Researcher: The target is cross-pathway control WD-repeat protein 2, a eukaryotic protein, and the binder is a 64-residue minibinder.

Target sequence: MASDQLRFLGSLEGHKGWVTAIATSQENPDMILTASRDKTIIVWQLTRDEDSYGYPKRILTGHNHFVSDVVISSDGQFALSSSWDHTLRLWDLNTGATTRRFVGHTSDVLSVSFSADNRQIVSGSRDKTIKLWNTLGECKYDIKDECHTEWVSCVRFSPNVSNPVIVSCGWDRVVKVWELSKFKLKTNHYGHTGYINTVSVSPDGSLAASGGKDGITMLWDLNEGKHLYSLEAGDIVNALVFSPNRYWLCAATASCVKIFDLESKSIVDELKPAYTDVQDEGRQPECVSIAWSADGQTLFAGFTDNQLRVWTVTS

Starting binder: MSLFDQFFKSYGNLLPAAEMRQLLIENGASPEFLEEFDAIDADPDLTDVGKEQAFERLVAEMEA

What is the site like?

Modeller: It is mostly loops, where the target's aromatic Trp18, Phe66, Trp84, Trp151, Trp171 and Tyr195 lie among charged residues such as Arg37, Glu150 and Glu286. The binder meets them with its first and fourth helices and the adjoining loops. All structures and outcomes here are predictions rather than measurements, and real binding may differ.

Researcher: What does Gly12→Thr do, in the loop after the binder's first helix?

Modeller: It is predicted to diminish binding. The backbone of Gly12 hydrogen-bonds to the target's Arg37, whereas the threonine design has no reliable placement on the target. The loop may need glycine's small size or flexibility. The starting sequence remains the working design.

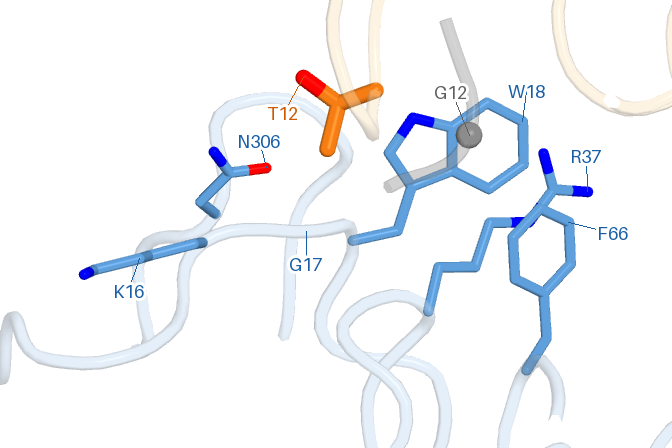
Gly12→Thr, with the old residue gray, the new one orange and target residues, including Trp18, Arg37 and Phe66, blue. Each close-up shows one of several predicted models, with close polar atoms joined by dashes; the text goes by what most predictions agree on, which may be fewer bonds.

Researcher: And Asp48→Tyr, at the start of the fourth helix?

Modeller: Predicted affinity rises sharply, and this becomes the working design. Asp48 makes a backbone hydrogen bond to the target's Glu286, but also puts negative charge beside it. Tyrosine keeps the bond and lies against the target's Trp18 and Arg283, while binder Asn13 gains a hydrogen bond to Trp18. Relieved repulsion and new packing probably both contribute.

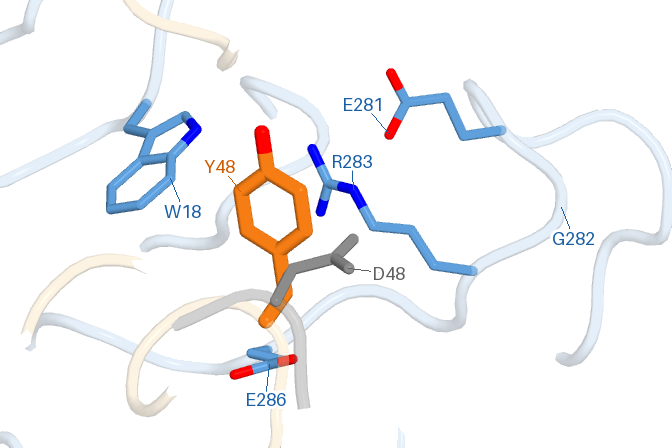
Asp48→Tyr beside the target's Trp18, Arg283 and Glu286.

Researcher: Further along that helix, how does Arg57→Tyr fare?

Modeller: It is favored by the calculation and carried forward. Arg57 rests on the target's Trp171. Tyrosine retains that contact, adds packing against the target's Trp151 and Glu150, and hydrogen-bonds to Glu150. Binder Glu56 also settles against target Arg126. A ring tipped with a hydroxyl seems suited to tryptophans bordered by an acid.

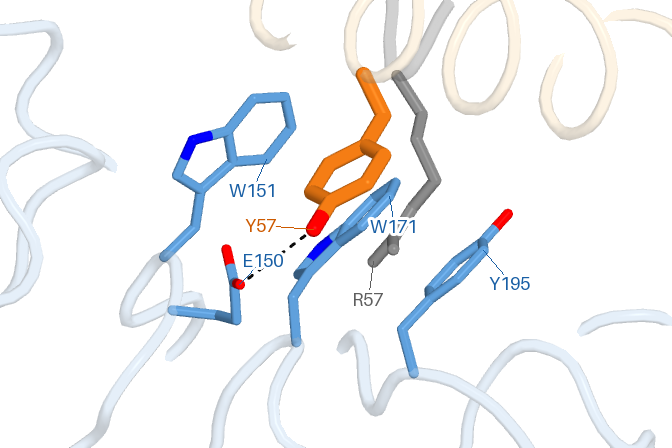
Arg57→Tyr with the target's Glu150, Trp151 and Trp171.

Researcher: What about Phe8→Trp + Gly12→Tyr, both in the loop after the first helix?

Modeller: That design underperforms badly in silico. Beforehand, Phe8 sits against the target's Phe66 and Trp84, and Gly12 bonds to its Arg37. Afterwards the binder's position is too uncertain to assign contacts. The larger rings may crowd the interface, but neither change can be blamed individually.

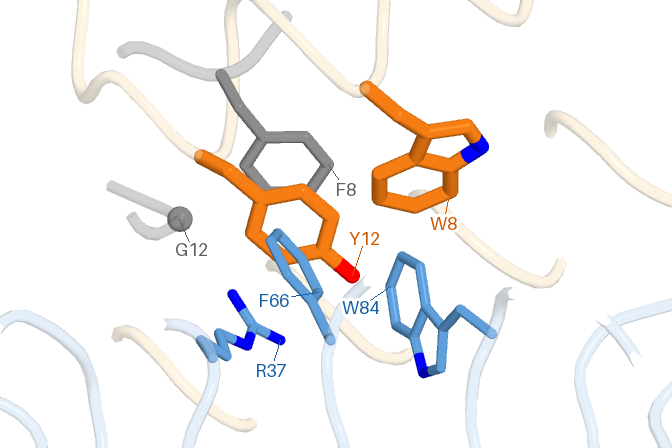
Phe8→Trp + Gly12→Tyr, laid onto the earlier design's pose, near the target's Arg37, Phe66 and Trp84.

Researcher: What happens with Met1→Glu, at the binder's amino terminus?

Modeller: Predicted affinity falls, so methionine stays. Neither residue touches the target consistently. Elsewhere, binder Thr47 gains a hydrogen bond to target Glu286, and binder Gln53 loses one to target Asn197. These contacts don't clearly explain the result.

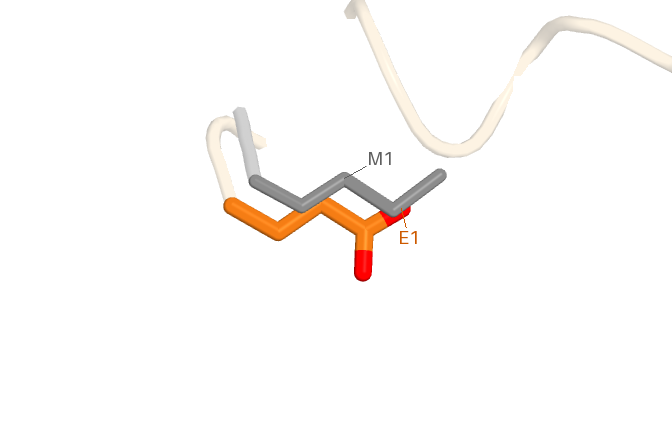
Met1→Glu, with no target residue close enough to be drawn.

Researcher: And Glu52→Pro, within the fourth helix?

Modeller: The calculation strongly disfavors it. Glu52 forms a salt bridge with the target's Arg37, and with proline no dependable bound arrangement emerges. Proline removes the charge and lacks the backbone hydrogen a helix uses, so the cause could be the lost pairing, a distorted helix or both.

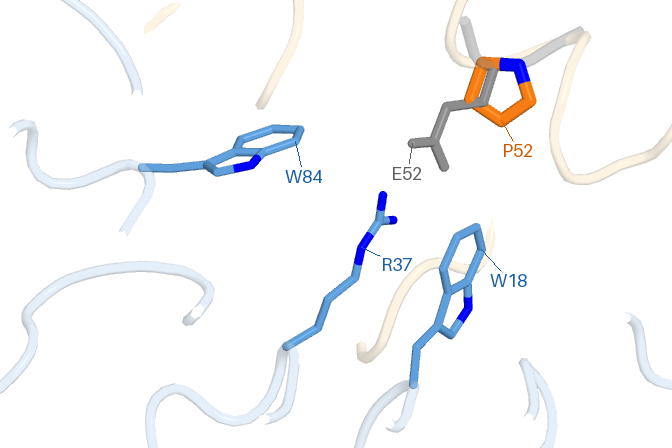
Glu52→Pro, superimposed on the earlier design's pose, with the target's Trp18, Arg37 and Trp84.

Researcher: How does Tyr57→Val compare with the working design?

Modeller: It is predicted to diminish binding greatly. Valine still touches the target's Trp171, but gives up tyrosine's packing on Trp151 and Glu150 and the hydrogen bond to Glu150. Binder Glu56 also stops packing against target Arg126. Like arginine, valine packs only on Trp171, which suggests that tyrosine's advantage lies in spanning the patch.

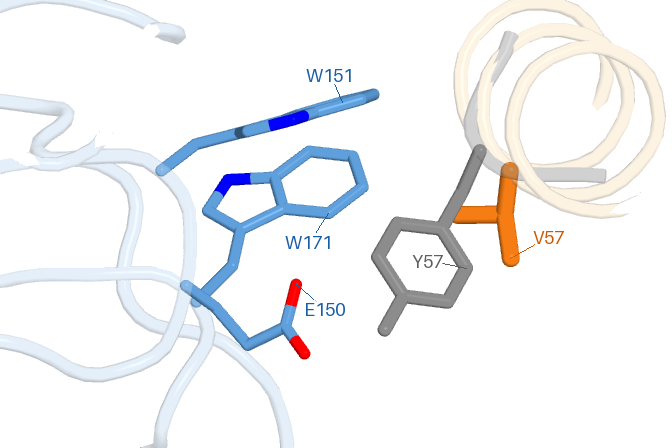
Tyr57→Val facing the target's Glu150, Trp151 and Trp171.

Researcher: In the first helix, what does Asp5→Ser do?

Modeller: It underperforms in silico and is not kept. Asp5 both hydrogen-bonds to the target's His65 and packs against it. Serine preserves only the hydrogen bond, so the smaller side chain may simply cover too little of the histidine.

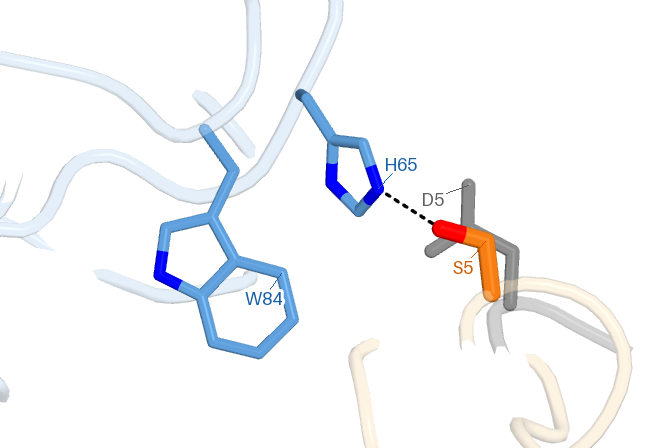
Asp5→Ser near the target's His65 and Trp84.

Researcher: In the loop that follows, how does Gly12→Ile fare?

Modeller: Predicted affinity falls steeply. Where glycine bonds through its backbone to the target's Arg37, isoleucine leaves the binder without a trustworthy position. Threonine does the same, and both branch close to the backbone, so this loop may lack room for them or need a shape they cannot easily adopt.

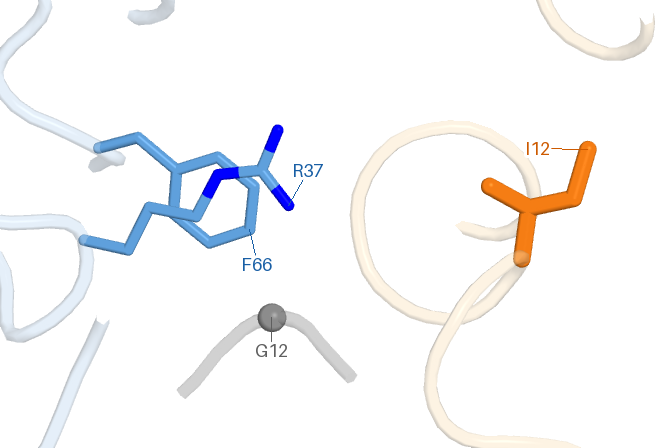
Gly12→Ile, overlaid on the earlier design's pose, near the target's Arg37 and Phe66.

Researcher: And Phe4→Ile, in the first helix?

Modeller: Predicted affinity is about unchanged, and the working design keeps phenylalanine. Phe4 leans on the target's Trp84, while isoleucine finds no lasting contact. Meanwhile binder Thr47 gains a hydrogen bond to target Glu286, and binder Glu56 trades its closeness to target Asp108 for a salt bridge with target Arg37. Either these shifts compensate, or the ring contributes little.

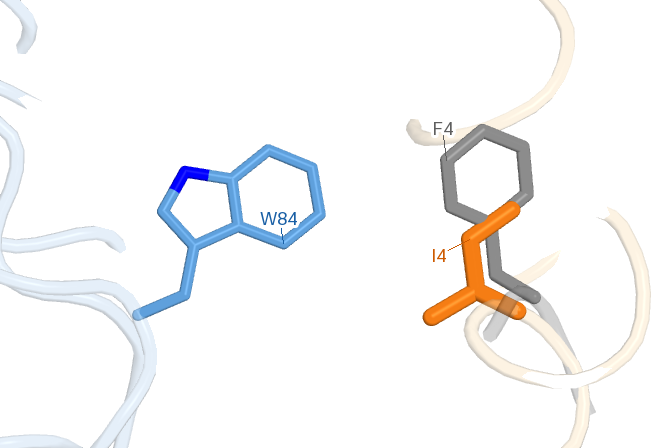
Phe4→Ile beside the target's Trp84.

Researcher: What about Thr47→Ser + Glu56→Ala, one just before the fourth helix and one within it?

Modeller: Together they are predicted to boost binding, and both enter the working design. Thr47 touches the target's Ala254, whereas serine hydrogen-bonds to its Glu286. Glu56 packs against the target's Arg126 and Trp151 and forms a salt bridge with Arg126, but sits near the like-charged Asp108. Alanine keeps just the Trp151 contact. Binder Leu46 also comes to rest on target Lys213. Removing repulsion may offset the lost salt bridge, though the credit cannot be divided between the changes.

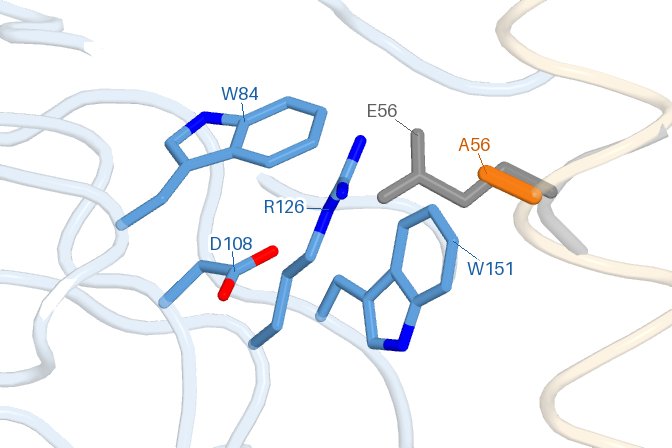
Glu56→Ala with the target's Asp108, Arg126 and Trp151.

Researcher: What does Ala60→Lys do, later in the fourth helix?

Modeller: It is disfavored by the calculation. Ala60 only grazes the target's Trp151, while lysine packs against it and forms a salt bridge with target Glu150. Binder Glu52 also gains contact with target Trp18. However, binder Tyr57 loses its hydrogen bond to Glu150 and its packing on Trp151, and binder Leu46 leaves target Lys213. Lysine appears to compete with the tyrosine for the same partners.

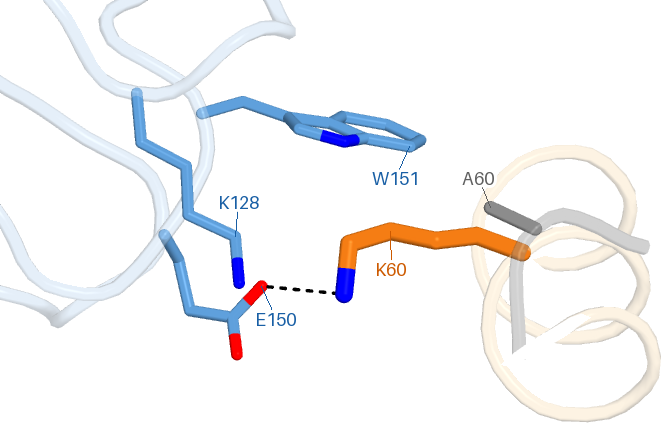
Ala60→Lys near the target's Lys128, Glu150 and Trp151.

Researcher: And Tyr48→Ile, at the start of that helix?

Modeller: It underperforms in silico, so tyrosine stays. Isoleucine keeps the packing on the target's Trp18 and Arg283 and the backbone bond to Glu286, and also reaches target Thr304. Binder Asp43 and Leu46 gain backbone hydrogen bonds to Arg283. Yet Leu46 leaves target Lys213, binder Tyr57 loses its hold on target Glu150, and binder Asp5 approaches the target's like-charged Asp108. The cost may lie in these shifts across the interface.

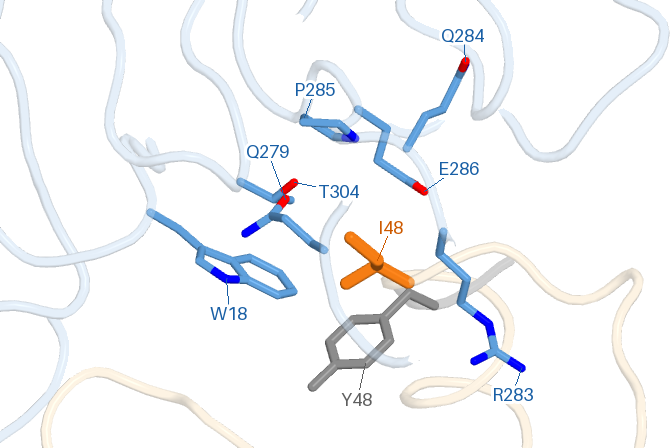
Tyr48→Ile among the target's Trp18, Arg283, Glu286 and Thr304.

Researcher: How about Ser47→Asp, in the loop beside it?

Modeller: That is predicted to diminish binding severely. Serine's hydrogen bond to the target's Glu286 disappears, and aspartate presses against target Ala254 and Glu286, putting two negative charges together. Repulsion is the likely cause, as with aspartate at binder position 48.

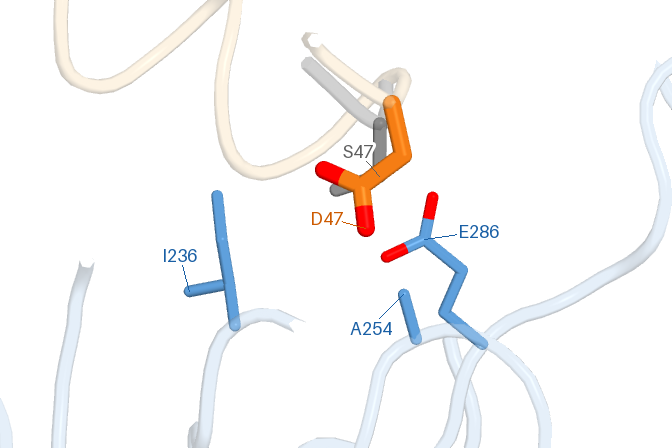
Ser47→Asp with the target's Ile236, Ala254 and Glu286.

Researcher: Which design comes out best overall?

Modeller: The one carrying Thr47→Ser + Asp48→Tyr + Glu56→Ala + Arg57→Tyr. It far outperforms the starting binder in silico, and its interface is predicted with confidence.

Final binder: MSLFDQFFKSYGNLLPAAEMRQLLIENGASPEFLEEFDAIDADPDLSYVGKEQAFAYLVAEMEA

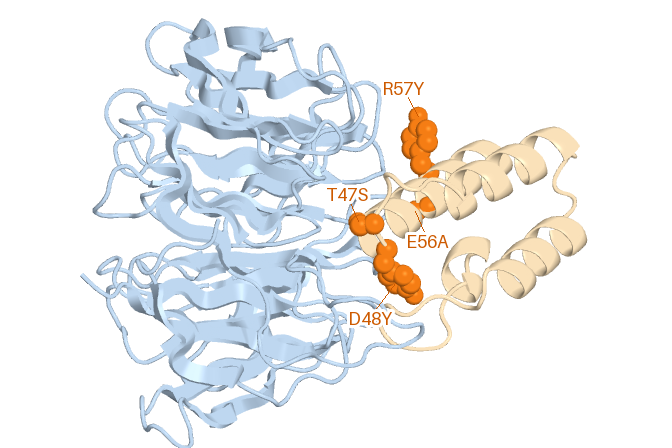
The whole final complex, with the target pale blue, the binder pale orange and side chains that differ from the start as orange spheres.

Researcher: So what does this target want from a binder?

Modeller: The predictions favor tyrosines at binder positions 48 and 57, the first against the target's Trp18 and Arg283, the second spanning its Glu150, Trp151 and Trp171. Between them, binder Glu52 pairs with target Arg37. Binder Val49 covers Trp18 and binder Gln53 bonds to target Tyr195 and Asn197, though neither is varied here. Serine at 47 and alanine at 56 are favored as a pair. Earlier in the binder, the preferred design keeps Asp5 on target His65, Phe8 on target Phe66 and Trp84, and glycine at 12, while position 4 tolerates isoleucine.

The predictions argue against acidic side chains beside the target's Glu286, branched residues at binder position 12, proline at 52, and a lysine at 60, whose new salt bridge comes with the loss of existing contacts.